The site on this Clostridium YopX family protein posed an awkward chemical problem: isoleucines and aromatic rings sat among lysines, glutamates and polar backbone. A binder had to cover the greasy parts without stranding the charged and polar groups beside them. Every structure and outcome here was computed by a prediction model, not measured, and real binding may differ.

Target: MKAKDFTLKVVNEIEDNNFEILNFKPYMSYESFIGCILGGAEILRPTGITDVGGDMIYENYIIEVEELIGDKRKYKCIVQYNDSKARFEAKEIRKDMKYIHVFEILNSLCKLKIIGNIYQNPKLLK

Starting nanobody (VHH): EVQLLESGGGLVQPGGSLRLSCAASGRTSSIKNVGWFRQAPGKGREFVATIRKIDGSTYYGDSVKGRFTISRDNSKNTAYLQMNSLRAEDTAVYYCAAAGRYLIYEDDEEEYAYWGQGTQVTVSS

Here is the predicted structure of the unmutated complex.
């Protein structure tokens, strides 16, 4: 794994509730990175797991999950890091109950497709 | 670290109105949801309302829907709970709560990392 393959996702608020997601690599300008951090920009952690299209899944991404066995349900999850357990989780977006998956296990059992993120696609949380 | 300070509690007659405020200080840019919970004597803590910072969307507990309105003023780092048509069963200690991550289970108190000290609301004739 080369240093250029580490991409940080930085959430930049252009104006009220209007976000863009910027890619920062380790070799990019220190001034640009510090400017974003001092402005309060969020940094999204990569999960190390790619979706069906080969795209890296990041923290606060919204994914569609398709089960490979059983009823083959399709549902939406938000991917978040659990600091106390030091792991990624996928939280089902649903109103009737709380359902949290260990993300690594979910990936082993299901097809995952990135469908958005919370910053640019907040409607998907409904 | 975030600190929350509630104000606006007090005694009010049935049918009356009250507005609670929750002023946030500290690392307020980290706050993603602000909400209110309440605890009546001898009961568990009940979800009242929450507002999401990212899109301003709101969610209410069934017992207060239509009577209470949550709002926020980002310039003052303050959330408000407007309580109308108050009833005796609304008597409780009201807690402001905030989360430093975006919530899916917005009515689950375990999702909220920061809590105020609470303000007493008493609805009595």
């Amino acid at each position: 794994m080369k240093a250029k393959d580490f991409t940080l996702k930085v959430v930049n608020e252009i104006e009220d509730n209007n976000f863009e997601i910027l890619n920062f690599k380790p070799y990019m300008s220190y001034e640009s990175f510090i400017g974003c951090i001092l402005g309060g920009a969020e940094i999204l952690r990569p999960t190390g797991i790619t979706d069906v299209g080969g795209d890296m899944i990041y923290e606060n991404y919204i994914i569609e999950v398709e089960e490979l066995i059983g009823d083959k349900r399709k549902y939406k999850c938000i991917v978040q890091y659990n600091d106390s357990k030091a792991r990624f989780e996928a939280k089902e977006i649903r109103k009737d109950m709380k359902y949290i998956h260990v993300f690594e296990i979910l990936n082993s059992l299901c097809k995952l497709k990135i469908i958005g993120n919370i910053y640019q696609n907040p409607k998907l949380l409904k | 670290e975030v600190q929350l300070l509630e104000s606006g509690g007090g005694l009010v007659q049935p049918g009356g109105s009250l507005r609670l405020s929750c002023a946030a200080s500290g690392r307020t840019s980290s706050i993603k949801n602000v909400g209110w919970f309440r605890q009546a004597p001898g009961k568990g803590r009940e979800f009242v309302a929450t507002i999401r910072k990212i899109d301003g969307s709101t969610y209410y507990g069934d017992s207060v829907k239509g009577r209470f309105t949550i709002s926020r003023d980002n310039s003052k780092n303050t959330a408000y709970l407007q309580m109308n048509s108050l009833r005796a069963e609304d008597t409780a200690v009201y807690y402001c709560a905030a989360a430093g991550r975006y919530l899916i289970y917005e009515d689950d108190e375990e999702e909220y990392a920061y809590w105020g000290q609470g303000t007493q609301v008493t609805v009595s004739s």

Residues are numbered sequentially along each chain, not by an antibody scheme. Mutations always refer to the nanobody, whose CDR3 made most of the starting contacts.

## Variant 1: I104M

I104M replaced a branched CDR3 side chain that rested against I78 on a target strand. Per the model, it probably impaired recognition of the target, and no reliable pose emerged. Methionine is also hydrophobic, so isoleucine's compact, stiffer shape may have mattered.

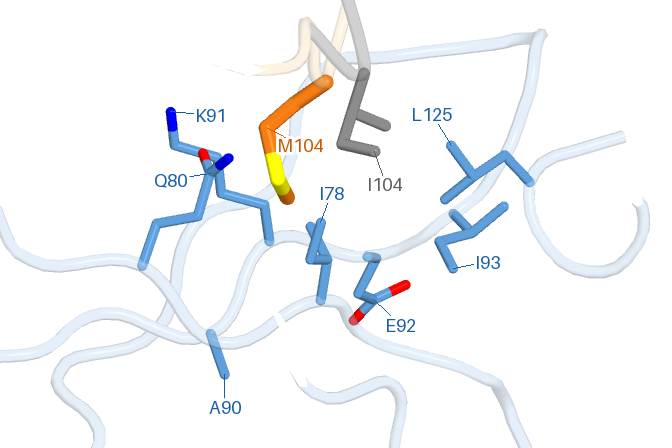
I104M overlaid on the earlier pose near target I78 and I93, with the old side chain gray, the new one orange and target residues blue. Only one of the repeated predictions is pictured each time, with dashes for its possible hydrogen bonds; the description keeps to bonds found in a majority of the models.

## Variant 2: R101P

R101P removed a CDR3 arginine that hydrogen bonded to the backbone of target Y81 but lay near the like charge of target K91. Predicted association was disfavored relative to the starting design, with no trustworthy placement. Proline cannot donate that hydrogen bond, and it may also have strained the loop.

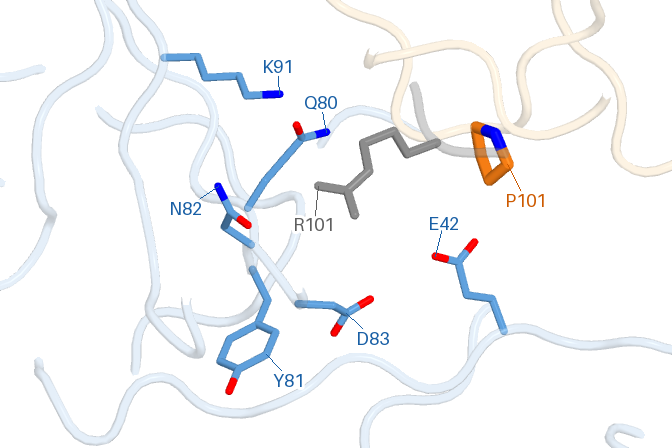
R101P with target Q80, Y81 and K91.

## Variant 3: I54V+Y105L

In CDR2, I54 touched target F19, I118 and Y119. In CDR3, Y105 lay against target K91, K98 and I100 and hydrogen bonded to the backbone of E92 and Y99. The predicted call for I54V+Y105L was reduced binding, and the docking was uncertain. Both side chains shrank and a hydroxyl disappeared, but the blame could not be divided.

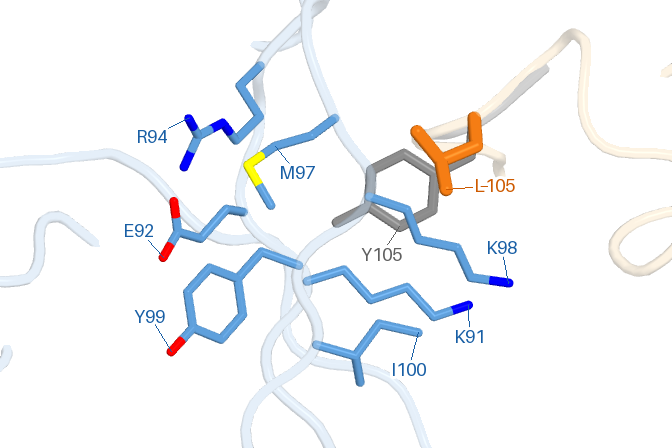
Y105L overlaid on the earlier pose, with target K91, E92, K98, Y99 and I100.

## Variant 4: Y105N

Y105N alone put a small amide in place of the ring that lay along target K91, K98 and I100. Modelled binding strength seemed lower than for the starting design, without a dependable pose. Asparagine can hydrogen bond, but probably could neither reach the same backbone groups nor cover the lysines' hydrocarbon stems.

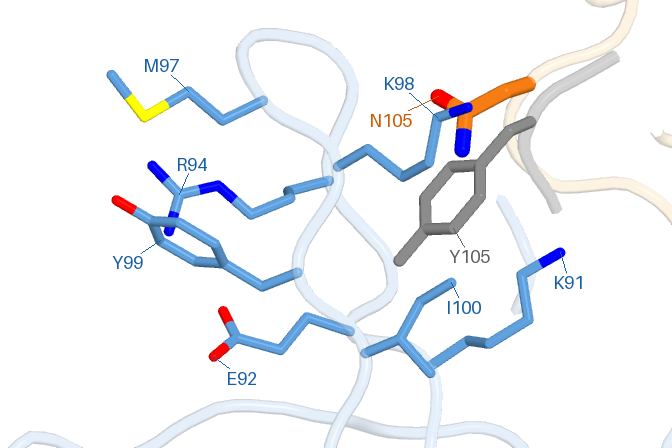
Y105N with target K91, E92, K98, Y99 and I100.

## Variant 5: R52G+I54L

This pair altered CDR2, where R52 only grazed target L125 and I54 met target F19, I118 and Y119. According to the model, R52G+I54L probably weakened recognition, and the complex was poorly defined. Glycine might have loosened the loop, though this variant alone could not separate the mutations.

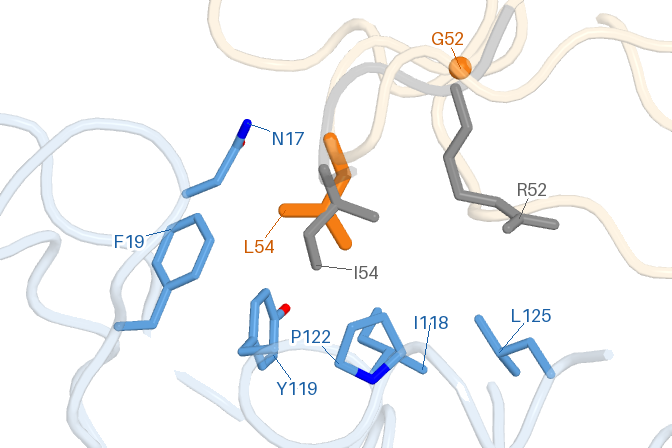
R52G+I54L with target F19, I118, Y119 and L125.

## Variant 6: S57N

S57N changed a CDR2 serine that had no consistent contact with the target. Association was predicted to be less favorable than for the starting design, and no convincing pose was found. The contacts did not explain this result.

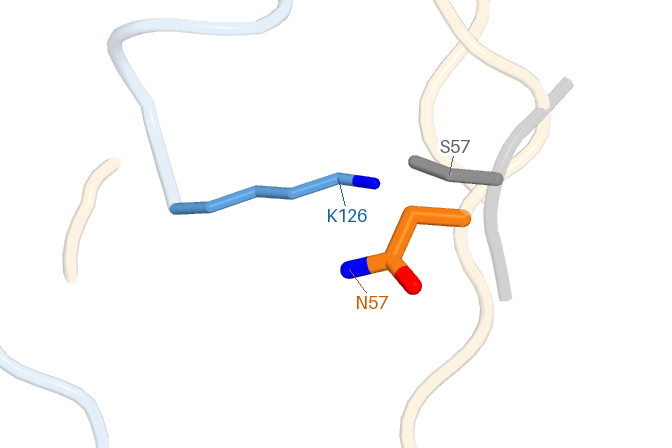
S57N with target K126.

## Variant 7: I54L

I54L by itself moved the branch point of the side chain facing target F19, I118 and Y119. The predicted call was enhanced binding, making this the best design so far.

Leucine kept all three partners. Elsewhere, the nanobody's Y102 gained packing against target E42, while its E111 lost a salt bridge to target K98. A small adjustment in how the loops sat may have helped. The result also pointed to R52G as the liability in variant 5.

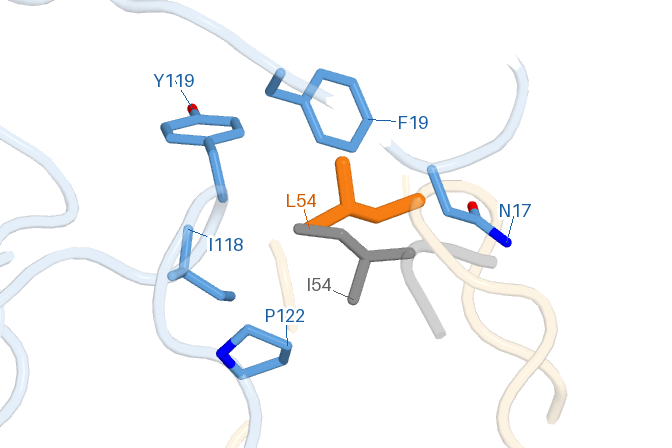
I54L with target F19, I118 and Y119.

## Variant 8: Y102S

Y102S, on the I54L background, removed a CDR3 ring that packed against target E42, I118 and Y119. That tyrosine also hydrogen bonded to E42 and, through its own backbone, to target Q80. Computed binding strength seemed far lower than for the best design so far, with no credible pose. Serine kept a hydroxyl, but presumably fell short of E42 and left the hydrophobic surface uncovered.

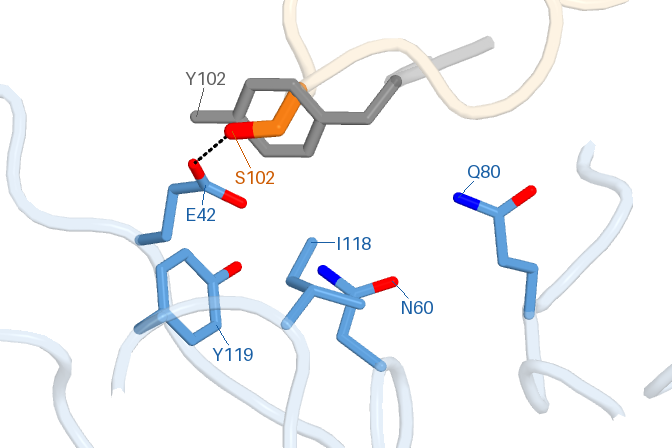
Y102S with target E42, Q80, I118 and Y119.

## Variant 9: Y102F+I104F

Y102F+I104F removed the hydroxyl that bonded to target E42 and enlarged the side chain touching target I78. Per the model, recognition was probably severely impaired, and the nanobody could not be placed with confidence. The lost hydrogen bond, crowding by the new ring, or both could have been responsible.

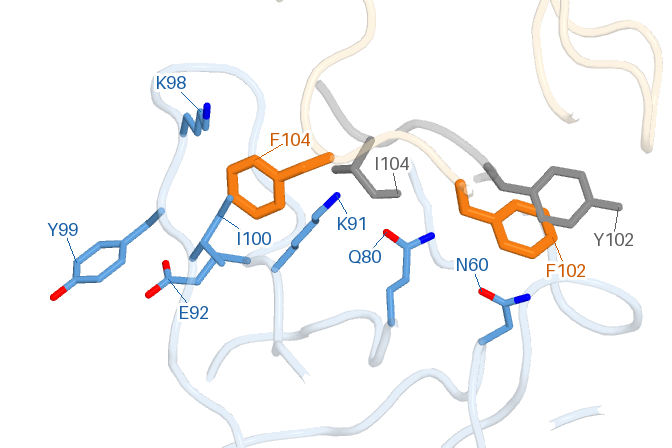
Y102F+I104F overlaid on the earlier pose, with target N60, Q80 and K91.

## Variant 10: R101N

R101N replaced an arginine that, in the I54L design, formed a salt bridge with target E89 while still sitting near target K91. Predicted association was favored over the best design so far, and the mutation was carried forward.

N101 packed against target Q80 and hydrogen bonded to the backbone of Y81. A neutral amide probably relieved repulsion from K91 while still offering a donor, which proline had lacked. That appeared to be worth more than the salt bridge.

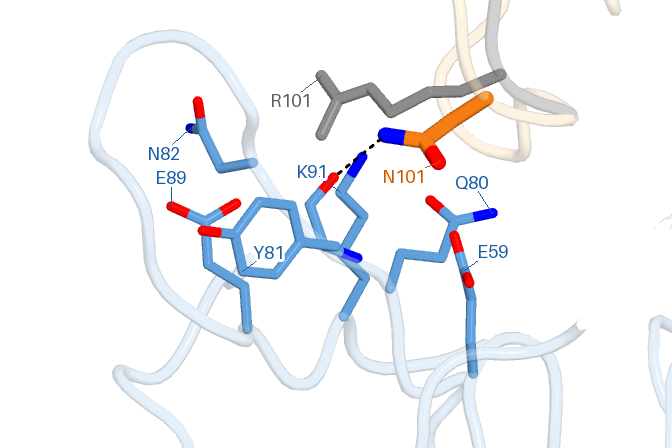
R101N with target Q80, Y81, E89 and K91.

## Variant 11: L54A

L54A, made on I54L+R101N, trimmed the side chain covering target F19, I118 and Y119 to a methyl group. The predicted call was sharply reduced binding, with no settled pose. Alanine was likely too small to bridge those three residues.

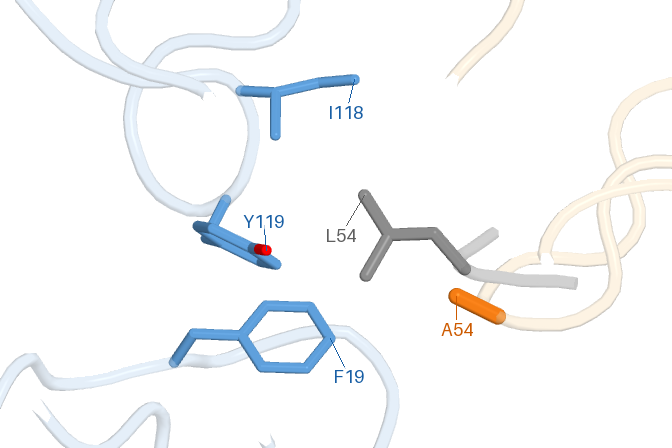
L54A overlaid on the earlier pose, with target F19, I118 and Y119.

## Variant 12: I104V+Y105N

I104V+Y105N shortened two neighbors. I104 by now touched target I78, K91 and I93, and Y105 retained its packing and backbone bonds around target K98. Modelled binding strength seemed much lower than for the best design so far.

V104 kept only I93 of those partners and gained a backbone hydrogen bond to target K95, while N105 merely brushed target R94, K95, M97 and K98. The nanobody's E106 paired with K95 and its Y102 touched target N60, but N101 lost its bond to Y81 and D108 its packing on K98. The loop seemed to have slid to a poorer position, though neither mutation could be singled out.

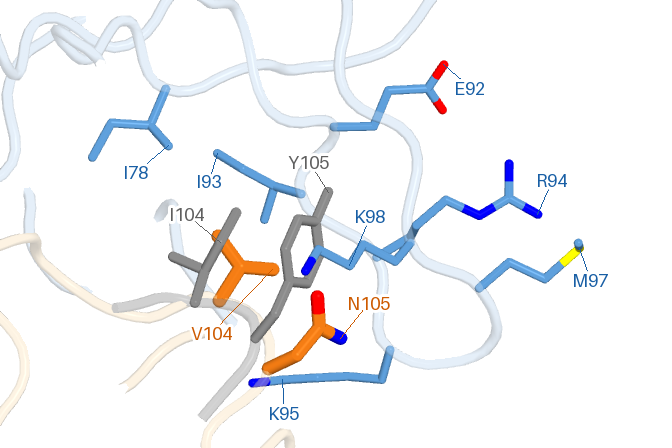
I104V+Y105N with target I78, I93, R94, K95 and K98.

## Variant 13: Y105H

Y105H offered a smaller aromatic ring where tyrosine met target K91, K98 and I100 and bonded to the backbone of E92 and Y99. The model suggested that it probably impaired recognition.

H105 bonded instead to the backbone of target R94 and packed against K95 and K98. The nanobody's I104 and E106 also engaged K95, and its D108 stopped packing on K98. Histidine probably lacked the reach for tyrosine's backbone partners, and the new contacts did not compensate.

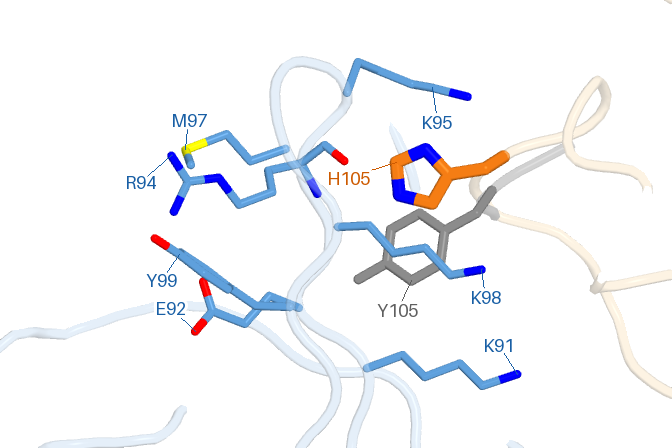
Y105H with target E92, R94, K95, K98 and Y99.

## Variant 14: Y102L

Y102L put an aliphatic side chain where tyrosine spanned target E42, I118 and Y119. Predicted association was strongly disfavored relative to the best design so far.

L102 kept the backbone bond to target Q80 and touched I118 and L125, but lost E42 and Y119. The nanobody's I104 also lost target K91. Hydrophobic bulk alone apparently could not replace a long ring with a polar tip.

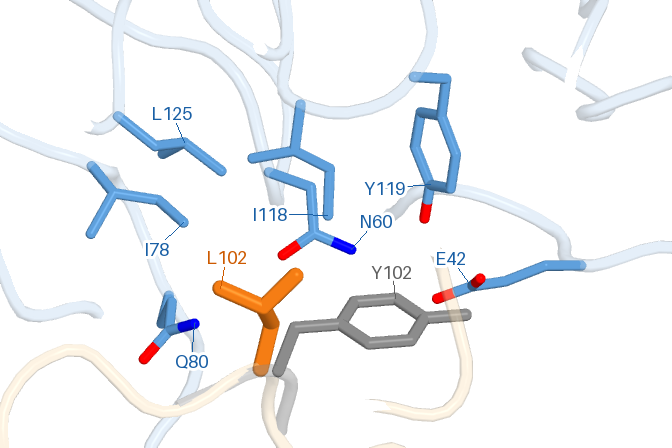
Y102L with target E42, Q80, I118, Y119 and L125.

## Variant 15: K32R+Y102F

K32R+Y102F changed two partners of target E42: the CDR1 lysine that packed and formed a salt bridge with it, and the tyrosine that hydrogen bonded to it. The predicted call was greatly reduced binding, without a reliable pose. Arginine preserved the charge, so the missing hydroxyl was a plausible cause, but Y102F was never tested alone.

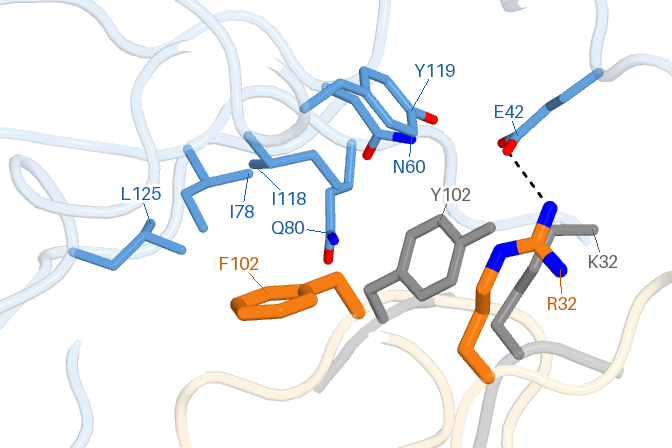
K32R+Y102F with target E42, I118 and Y119.

## Variant 16: L54I+D55Y

L54I+D55Y restored isoleucine against target F19, I118 and Y119 and replaced a CDR2 aspartate that scarcely reached target N17. Computed binding strength seemed higher than for the best design so far, and both mutations were kept alongside R101N.

I54 held the same three partners. Y55 packed against target N17, F19 and P122, hydrogen bonded to the backbone of N17 and Y119, and bonded to N17 through its own backbone too. Extending the covered patch while satisfying polar backbone would plausibly help, although D55Y was not tested separately.

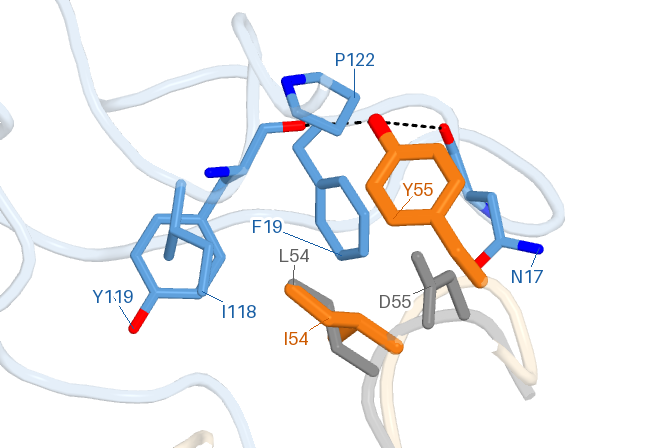
L54I+D55Y with target N17, F19, Y119 and P122.

## Variant 17: Y102V

Y102V, on D55Y+R101N, shortened the residue still contacting target E42, Q80, I118 and Y119. Per the model, it probably damaged recognition badly, leaving the pose unresolved. Valine had neither the ring nor the hydroxyl, and the larger CDR2 contact apparently could not make up for them.

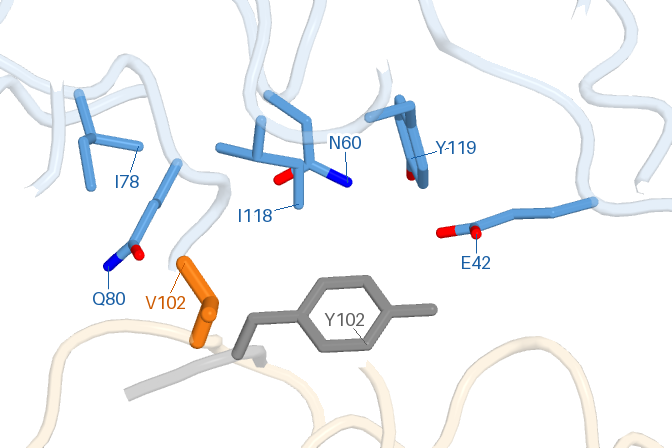
Y102V with target E42, Q80, I118 and Y119.

## Variant 18: I104M

I104M was tried on this newer background, where isoleucine touched target I78, K91 and I93. Predicted association was much less favorable than for the best design so far. M104 kept I78 and reached target L125, but gave up K91 and I93. The longer, flexible chain seemed to point away from the space isoleucine had filled.

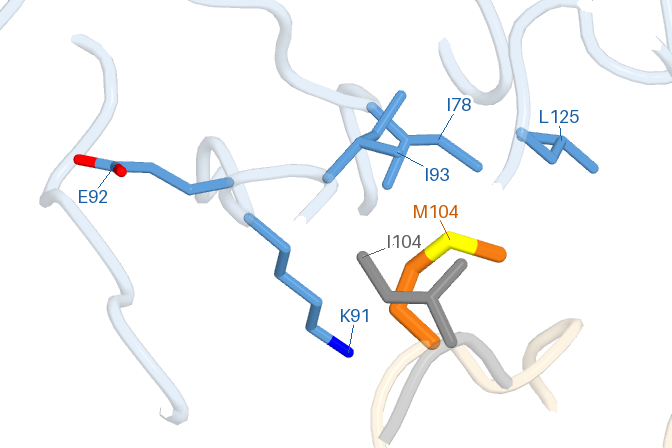
I104M with target I78, K91, I93 and L125.

## What the predictions favored

The best design overall came from variant 16 and differed from the start by D55Y+R101N. It had a confidently modelled interface and was predicted to bind far better than the starting nanobody.

Final sequence: EVQLLESGGGLVQPGGSLRLSCAASGRTSSIKNVGWFRQAPGKGREFVATIRKIYGSTYYGDSVKGRFTISRDNSKNTAYLQMNSLRAEDTAVYYCAAAGNYLIYEDDEEEYAYWGQGTQVTVSS

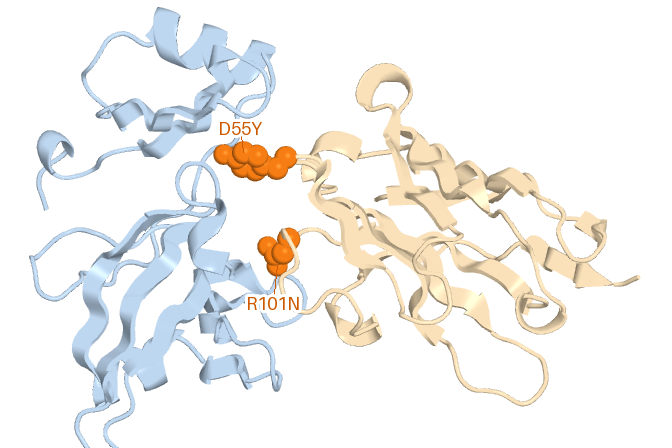
The whole final complex, with the target pale blue, the nanobody pale orange and the side chains that differ from the start as orange spheres.

The predictions favored side chains that combined packing with hydrogen bonding, often to the target's backbone. In CDR3, that meant tyrosine at 102, covering target I118 and Y119 while bonding to E42, and tyrosine at 105, lying along target K91, K98 and I100 while reaching the backbone of E92 and Y99. Isoleucine suited 104, against target I78, K91 and I93, and neutral asparagine suited 101, beside target Q80 and Y81.

In CDR2, the model favored leucine or isoleucine at 54 over target F19, I118 and Y119, and the best design paired isoleucine with tyrosine at 55, reaching target N17 and P122. Around this core, the nanobody's K32 packed against target E42, and its D108 and E111 formed salt bridges with target K98 and K91, respectively, though none of the three was tested alone.

The predictions argued against replacing either of those CDR3 tyrosines, methionine at 104, alanine at 54, and proline or a positive charge at 101. They also disfavored S57N and, by inference, R52G, so even positions with little target contact were not free to change.